The target is NADAR domain-containing protein, a bacterial protein.

Target sequence: MHGGDNEKQIFFYEHEFYVFSNYSSFMLEWKGKLYPTSEHAYHSEKFEDETLKEQLRNTRSAHDSQRFANEHKDERRKDWDDIKLEIMKEILKTKVSQHPYVMKKLVESGDKELVEDSWRDDFWGWGPNKDGENHLGKLWMEVRRELVK

Starting binder, an 82-residue minibinder: MSFLDRLLALARSSEGVRARARRIAKAVKAVKKSLGKKLSDRAEELLHRIQGKAQLYAWTGDPEIKREVERLYEEFERELAR

Predicted structure:
């Protein structure tokens, strides 16, 4: 059962606002390279080793890019937790600039709260208890607010 | 040649992935323009899902992703028939 939009909130998994998910298949030109999804680009930034970055970029799915990053967790840059919000916001801005359809859906979301209803992620989404920080949704709402400038 | 056949042929062409992805996006844009008022919000969503999966198929060569493109295309056709 998808989260079902309501008058105040959009849950962006499995329906028309799925474009906000990093798992959605919107190819991204990022720092001079093409990535299959925002998820690939996000996880690639965890590493400074160019061989690992290239292997990650070539994984067959967003799920595989996440698994690859987890398997190589000991090799990720030490300052990752300090910069990950900045990196994610820039990826979202890049995605909007490169994909008019993503821009269209962001505008269409109006002033509703954007929520990643992720069962497993308390930082980026709501997590299993719907009390997570929803940082991905918060960043999307920041990007949306900046469109009016 | 059907729209699906064209997308799959573009994905398998001899060009680099960037060029193939660009041509796939151009083909989808052309279909959206051709459909005009027939393009419901759901049909537009399905076309963008098809575009992304076709581009991923071009990237990976993965036959499972090809089957996903085919499945999305069937759903798109059903949506247009409404």

Everything said below about structure and binding comes from computer prediction; none of it was measured in a laboratory.

## Step 1: Q55L/L56E

Both substitutions sat side by side on the binder's third helix. Q55 packed against the target's loop residue M27, while L56 made only light contact with the target's S25, P36 and R60. Leucine made position 55 greasier; glutamate put a negative charge at 56.

The modelled interface deteriorated, so the starting design remained the incumbent. L55 still rested on M27, and E56 gained a hydrogen bond to S25, but the binder's D41 now lay close to the target's E16, two like charges. A likely reason for the loss is that a charged side chain replaced a greasy one near P36, though the pair was not tested separately.

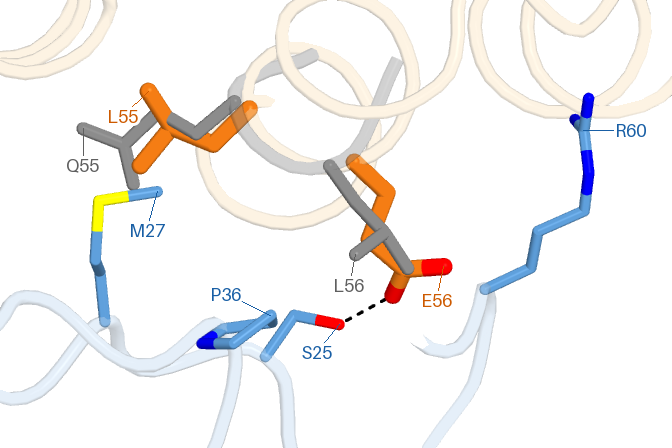
Close-up of Q55L/L56E with the old side chains in gray, the new ones in orange and the target's S25, M27, P36 and R60 in blue. Only one of the repeated predictions is pictured each time, with dashes for its possible hydrogen bonds; the text counts only contacts that most of the models share.

## Step 2: H48L/W59I/T60A/D62E

Four positions changed together. On helix 3, H48 packed on the target's Y101, W59 spread across M27, L34, Y35, P36 and R57, and T60 lay against R60. D62, in the loop that follows, also touched R60. The new residues were leucine, isoleucine, alanine and a longer acid.

This group made the modelled interface far worse, and the incumbent stayed. The binder could no longer be placed on the target with confidence, so there are no new contacts to compare. Losing tryptophan's large aromatic surface probably contributed, but four simultaneous changes cannot be untangled.

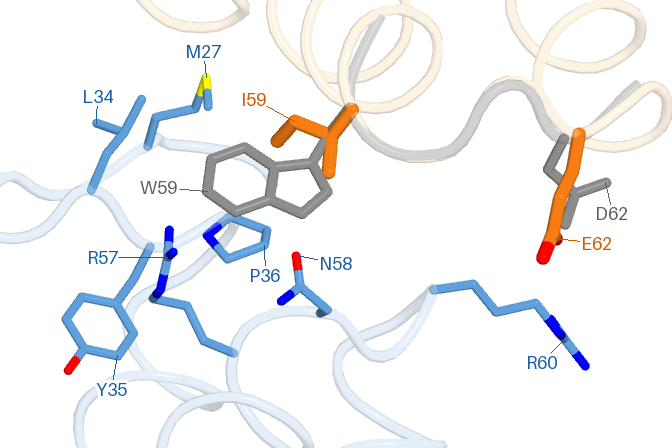
Close-up of W59I and D62E, laid onto the earlier design's pose, with the target's M27, L34, P36, R57 and R60.

## Step 3: D62N

Here D62 changed alone. In the incumbent this loop residue packed against the target's R60, setting a negative charge beside a positive one. Asparagine has nearly the same size but no charge.

A large deterioration followed in the modelled interface, and D62 was kept. N62 still packed on R60 and even formed a hydrogen bond to it. Since the shape barely changed, the missing negative charge is the likeliest reason.

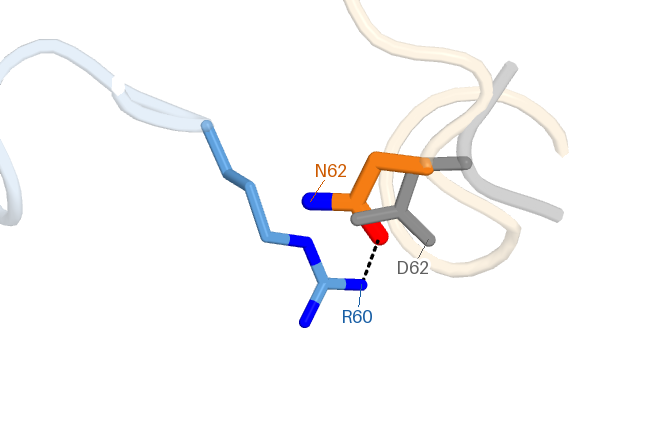
Close-up of D62N beside the target's R60.

## Step 4: G52L

G52, on helix 3, passed close to the target's S25 with only slight contact. Glycine has no side chain beyond a hydrogen; leucine adds a branched, greasy one.

With that single substitution the modelled interface deteriorated severely, and the incumbent kept its glycine. No reliable placement of the binder came out of the prediction. Leucine's added bulk probably had no room so close to the target.

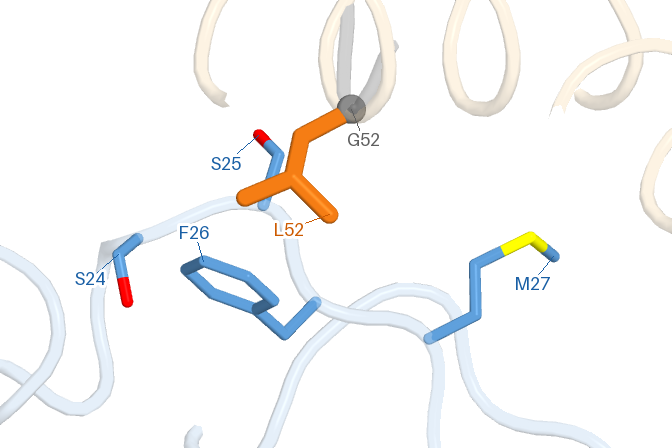
Close-up of G52L, laid onto the earlier design's pose, with the target's S24, S25, F26 and M27.

## Step 5: W59R

W59 was the binder's broadest contact, a helix 3 residue touching the target's M27, L34, Y35, P36 and R57. Arginine is also long, but it is flexible and positively charged rather than a flat aromatic.

The modelled interface became far worse, and W59 stayed in the incumbent. The predicted arrangement was too uncertain to yield contacts for R59. The change gave up aromatic surface over greasy residues and brought a positive charge towards the target's R57, which plausibly explains the loss.

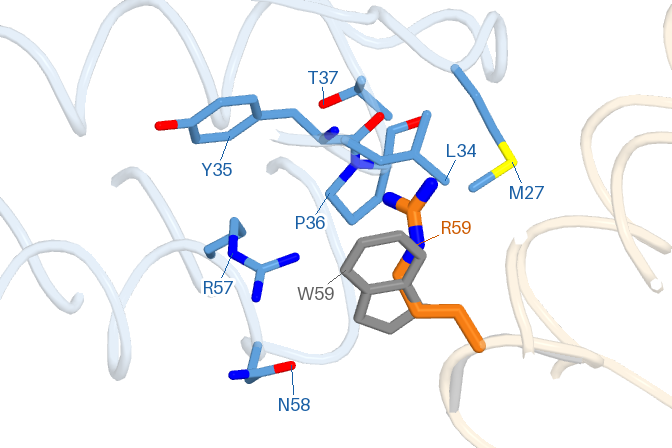
Close-up of W59R, laid onto the earlier design's pose, with the target's M27, L34, Y35, P36 and R57.

## Step 6: L56R

Position 56 came up again, this time alone. L56 lightly touched the target's S25, P36 and R60, and arginine replaced its compact greasy side chain with a long positive one.

Again the modelled interface deteriorated, this time by a large margin, and leucine was retained. The binding pose lost its certainty. Placing a positive charge near the target's own R60 is a probable cause. Glutamate had also fared poorly here, in company with Q55L, so neither sign of charge had helped.

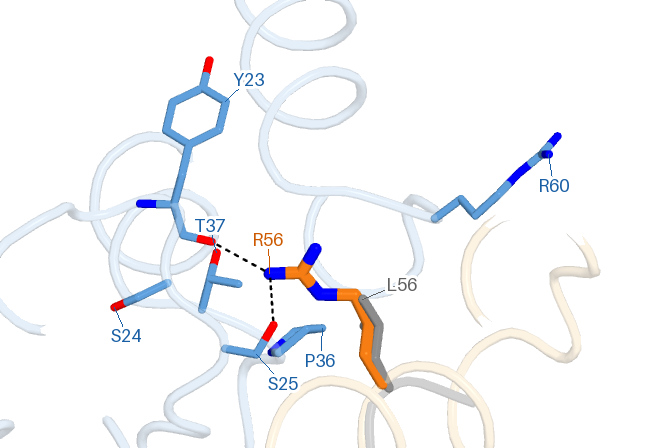
Close-up of L56R with the target's S25, P36 and R60.

## Step 7: R18T/E45P

R18, on the binder's second helix, formed a salt bridge with the target's E29 and packed on L34. E45, on helix 3, lay against the target's E16. Threonine is short and uncharged; proline is rigid and also uncharged.

The pair left the modelled interface far worse than the incumbent's, which went forward unchanged. The model gave no dependable position for either new residue. Proline commonly disrupts helices, so E45P may have disturbed helix 3 itself, but the effect cannot be assigned to one substitution.

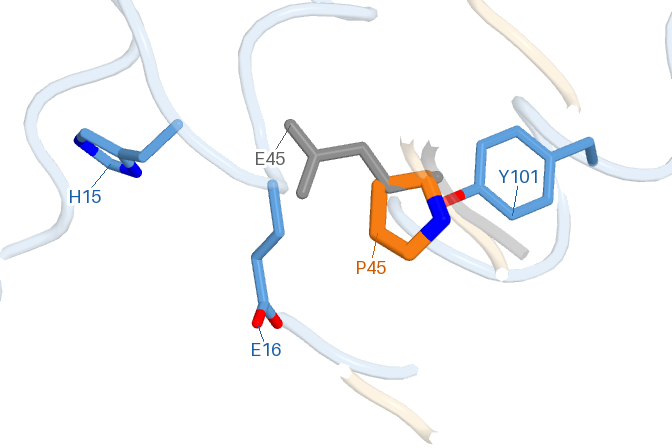
Close-up of E45P, laid onto the earlier design's pose, with the target's H15, E16 and Y101.

## Step 8: R18M/E45Y

The same two positions received different residues. Methionine kept length at 18 but dropped the charge that paired with the target's E29. Tyrosine put a large aromatic ring at 45, where glutamate had packed on E16.

The outcome was another steep deterioration of the modelled interface, and R18 and E45 both remained. Confidence in the docked arrangement was lost. Methionine could in principle still suit the greasy L34, so the old contacts do not show which substitution did the damage.

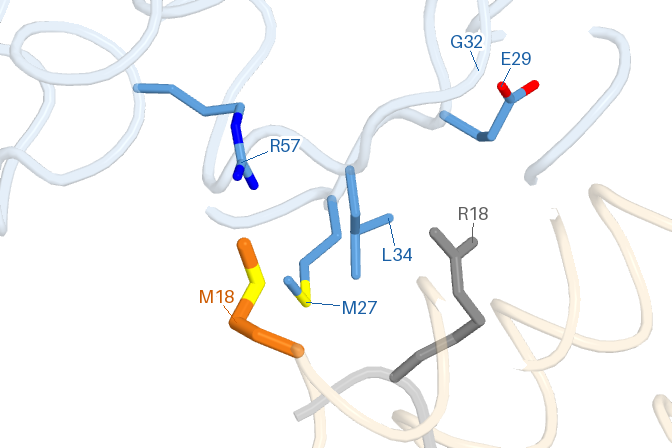
Close-up of R18M with the target's M27, E29, L34 and R57.

## Step 9: R18E/R49K

R18 changed once more, now with R49. The first held its salt bridge to the target's E29 and packed on L34; the second, on helix 3, packed on the target's Y18. Glutamate reversed the charge at 18, while lysine preserved it at 49.

The modelled interface improved, and both substitutions were carried forward in a new incumbent. E18 still packed on L34 but no longer had the salt bridge, and K49 still packed on Y18. Elsewhere, W59 gained a hydrogen bond to the backbone of the target's R57. That may have helped, but the contacts do not explain why losing a salt bridge came with a gain, or which substitution mattered.

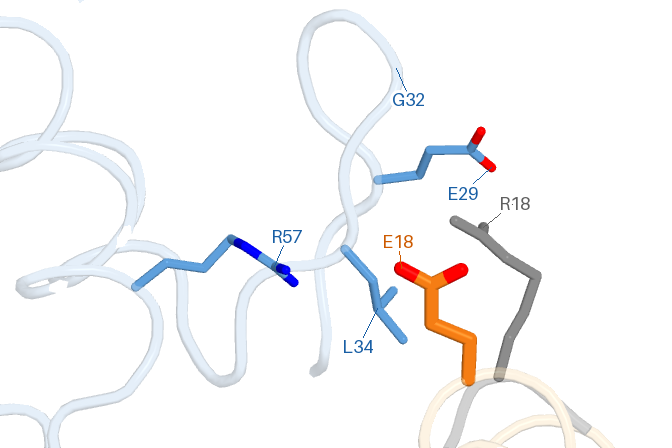
Close-up of R18E with the target's E29, G32, L34 and R57.

## Step 10: A21K/K49R

A21, on helix 2, only grazed the target's M27 and L34. Lysine made it longer and positive. At 49, the newly adopted lysine went back to arginine, beside the target's Y18.

The modelled interface deteriorated greatly, leaving the incumbent with A21 and K49. Neither new side chain could be located with confidence. Both residues at 49 are positive, so charge does not separate them, and the pair leaves open which change was harmful.

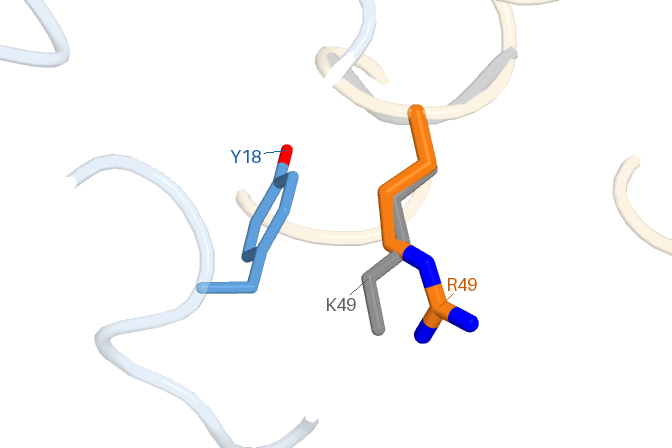
Close-up of K49R, laid onto the earlier design's pose, with the target's Y18.

## Step 11: E18Q/E45K/H48N/K53N

Four substitutions spanned two helices. E18 packed on the target's L34, E45 on E16 and H48 on Y101, while K53 came only lightly near S25. The set removed charge at 18 and 53, reversed it at 45, and traded histidine's ring for a small amide.

Far worse was the verdict on the modelled interface, and none of the four was kept. The prediction did not settle on a trustworthy pose. K45 would have brought a positive charge to the target's negative E16, so simple charge matching there does not account for the result. The cause stays unresolved.

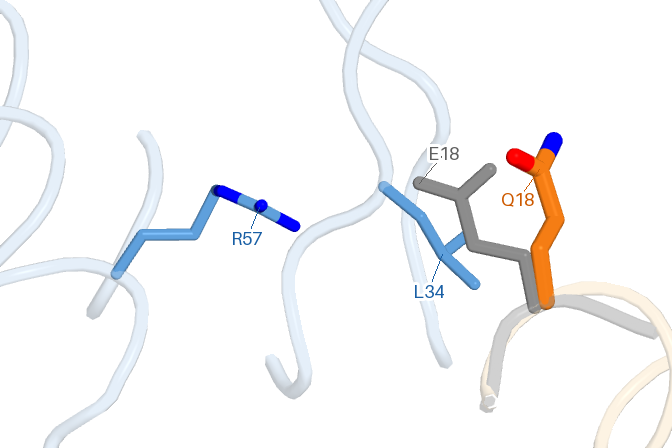
Close-up of E18Q, laid onto the earlier design's pose, with the target's L34 and R57.

## Step 12: A21K

This step tested A21K by itself. The incumbent's alanine made slight contact with the target's M27 and L34; lysine offered a much longer chain ending in a positive charge.

On its own, the substitution was enough to make the modelled interface far worse, and A21 stayed. The binder's placement again became unreliable. This separates A21K from the K49R that had accompanied it in step 10, but the old contacts do not reveal why lysine failed in this background.

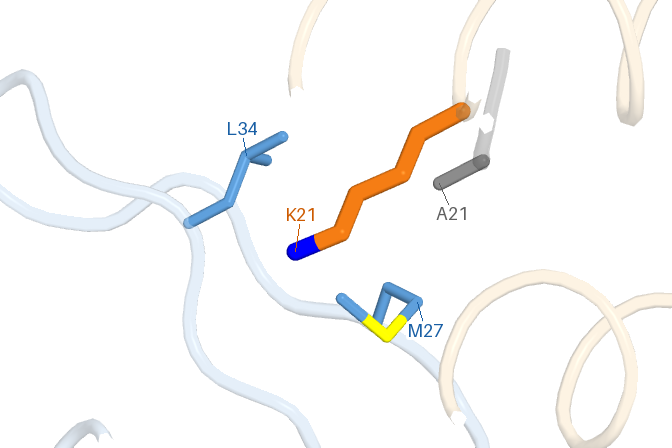
Close-up of A21K with the target's M27 and L34.

## Step 13: T60N

T60, near the end of helix 3, packed against the target's R60. Asparagine is also polar, but it carries an amide group in place of threonine's hydroxyl and methyl.

The modelled interface improved, and N60 joined the incumbent. Its side chain kept the packing on R60 and added a hydrogen bond to that residue's backbone. As the only substitution in this step, T60N accounts for the gain, and the new hydrogen bond is the likely reason.

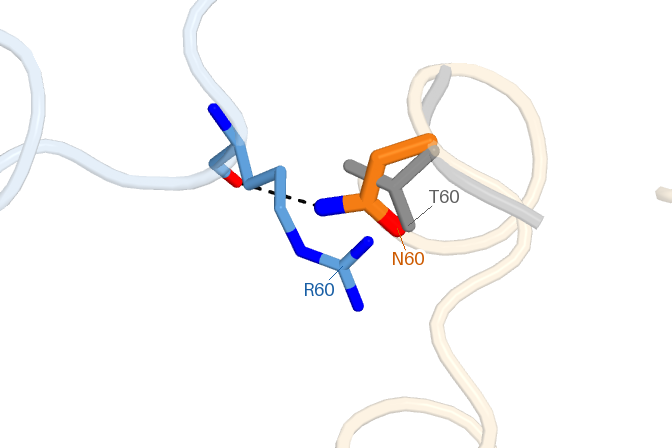
Close-up of T60N beside the target's R60.

## Step 14: E18R/A21K/A25G/I65V

Three of these substitutions lay on helix 2 and one on helix 4. E18 packed on the target's L34, and A21 barely reached M27. Neither A25 nor I65 had a steady contact with the target. The set returned arginine to 18, tried lysine at 21 again, and trimmed the side chains at 25 and 65.

The modelled interface improved again, and all four went into the new incumbent. R18 regained its salt bridge with the target's E29 while still packing on L34, and K21 now packed on M27 and L34. The restored pairing of opposite charges may have helped. A21K had failed alone before N60 was in place, so its fit seems to depend on its surroundings, but nothing here isolates the partner that mattered.

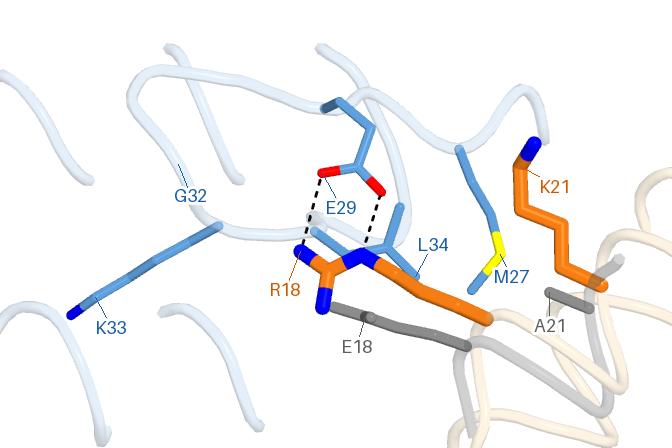
Close-up of E18R and A21K with the target's M27, E29, K33 and L34.

## Step 15: K21E/N60Q

K21 packed on the target's M27 and L34, and N60 held a hydrogen bond to the backbone of R60. Glutamate reversed the charge at 21; glutamine kept the amide at 60 but placed it on a longer chain.

The modelled interface deteriorated by a wide margin, so K21 and N60 were retained. No firm pose remained from which to read new contacts. Glutamine's extra length may have spoiled the fit at R60, though K21E could equally have been responsible.

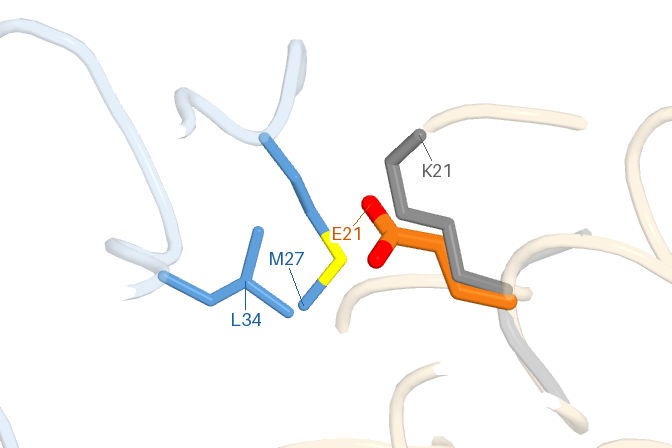
Close-up of K21E, laid onto the earlier design's pose, with the target's M27 and L34.

## Step 16: R18E/E44R/K49Y/D62Q

Four contact residues changed at once. R18 bridged to the target's E29 and packed on L34; E44, on helix 3, packed on Y101 and formed a salt bridge with K104; K49 packed on Y18; and D62 now both packed on R60 and formed a salt bridge with it. Two substitutions reversed a charge and two removed one.

Compared with the incumbent, the modelled interface was far worse, and all four original residues stayed. The complex could not be modelled with confidence. R44 would have set a positive charge towards the target's K104, a plausible source of trouble, but the group gives no way to divide the blame.

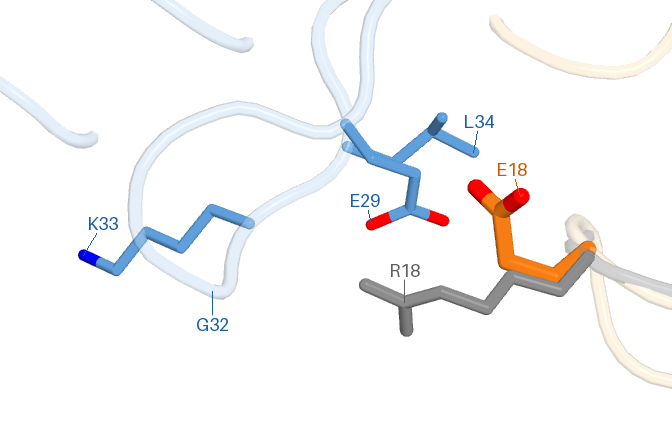
Close-up of R18E, laid onto the earlier design's pose, with the target's E29, G32, K33 and L34.

## Step 17: D62M

D62 was changed alone for a second time. The incumbent's aspartate packed on the target's R60 and formed a salt bridge with it. Methionine is longer, greasy and uncharged.

The modelled interface deteriorated sharply, and the aspartate was kept. The new side chain had no dependable position. Like asparagine in step 3, methionine lacked the negative charge that could pair with R60, which is the likely reason both failed.

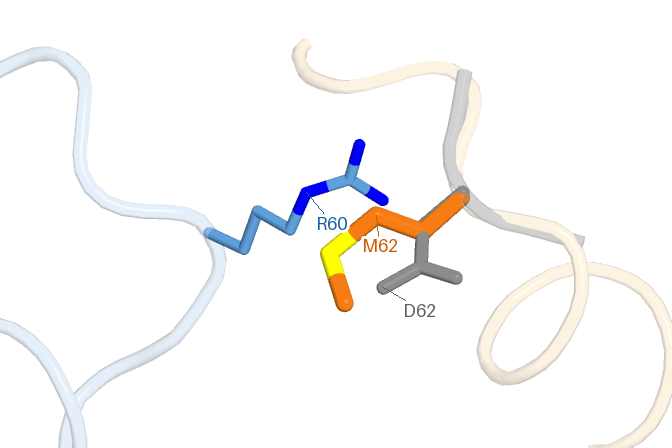
Close-up of D62M, laid onto the earlier design's pose, with the target's R60.

## Step 18: K21F/K49W

Two lysines gave way to large aromatics. K21 packed on the target's M27 and L34 from helix 2, and K49 packed on Y18 from helix 3. Phenylalanine and tryptophan offered more ring surface but no positive charge.

Together they made the modelled interface much worse, and both lysines remained. The pose was no longer well defined. Added bulk or lost charge could be to blame at either position; the contacts do not decide between them.

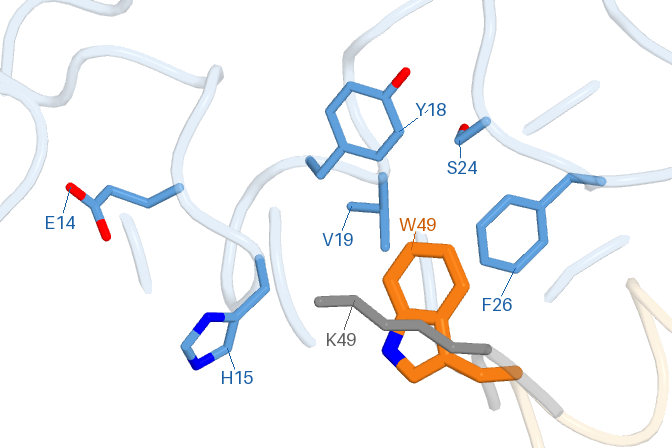
Close-up of K49W with the target's E14, H15, Y18 and F26.

## Step 19: E44V/H48F

These helix 3 residues shared a neighbor, the target's Y101. E44 packed on it and also formed a salt bridge with K104, while H48 packed on it alone. Valine removed the charge at 44; phenylalanine kept a ring at 48 but made it greasier.

The modelled interface deteriorated heavily, leaving E44 and H48 in the incumbent. Neither replacement was placed with confidence. Losing the negative charge opposite K104 is a reasonable suspect, though H48F was never tested apart from it.

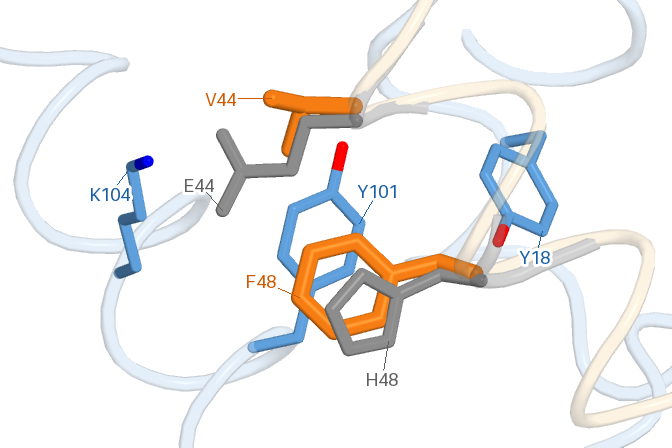
Close-up of E44V/H48F, laid onto the earlier design's pose, with the target's Y18, Y101 and K104.

## The best design

The incumbent from step 14 was the overall best, with a modelled interface far better than the starting design's. It differed from the start by A21K, A25G, R49K, T60N and I65V; position 18 had returned to its original arginine.

Final binder: MSFLDRLLALARSSEGVRARKRRIGKAVKAVKKSLGKKLSDRAEELLHKIQGKAQLYAWNGDPEVKREVERLYEEFERELAR

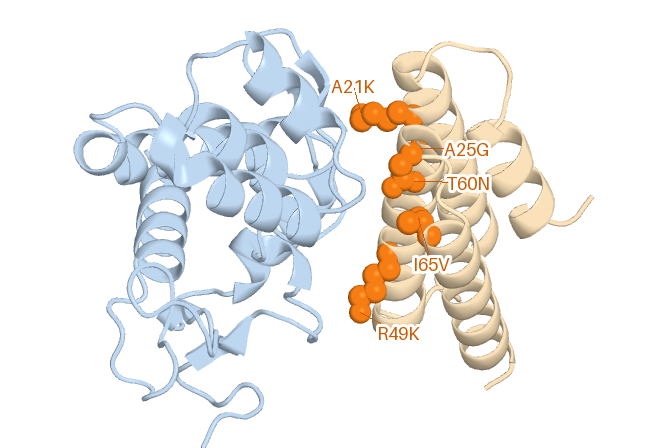
The whole final complex, with the target in pale blue, the binder in pale orange and the side chains that differ from the start shown as orange spheres.

## What this target wants from a binder

The predictions favor a binder that covers the target's greasy patch and matches the charges around it. W59 is central, spreading over M27, L34, P36 and R57. It is best kept as a large aromatic: arginine alone was far worse, and isoleucine failed within a group. Nearby, L56 is better left greasy and uncharged, and G52 left small.

At the target's R60, position 62 needs a negative charge. Neutral asparagine and methionine each failed alone. Aspartate is the safe choice, since glutamate was tried only among other changes. Next to it, asparagine at 60 is favored for its hydrogen bond to the backbone of R60; the longer glutamine did not succeed, though it came with K21E.

On helix 2, arginine at 18 suits the target's E29 and L34, but the evidence is mixed, because glutamate there was part of one improvement. Lysine at 21 works in the final design yet failed alone in an earlier one, so it should be judged with its neighbors and not treated as a general rule.

Along helix 3, the predictions favor keeping E44 opposite K104, H48 against Y101, K49 against Y18 and E45 near E16. Replacements for the first three in the final background all failed, as did every change at 45, but always in groups, so these are cautions and not proven requirements. Above all, avoid removing the charge at 62, adding bulk at 52, or giving up the aromatic at 59.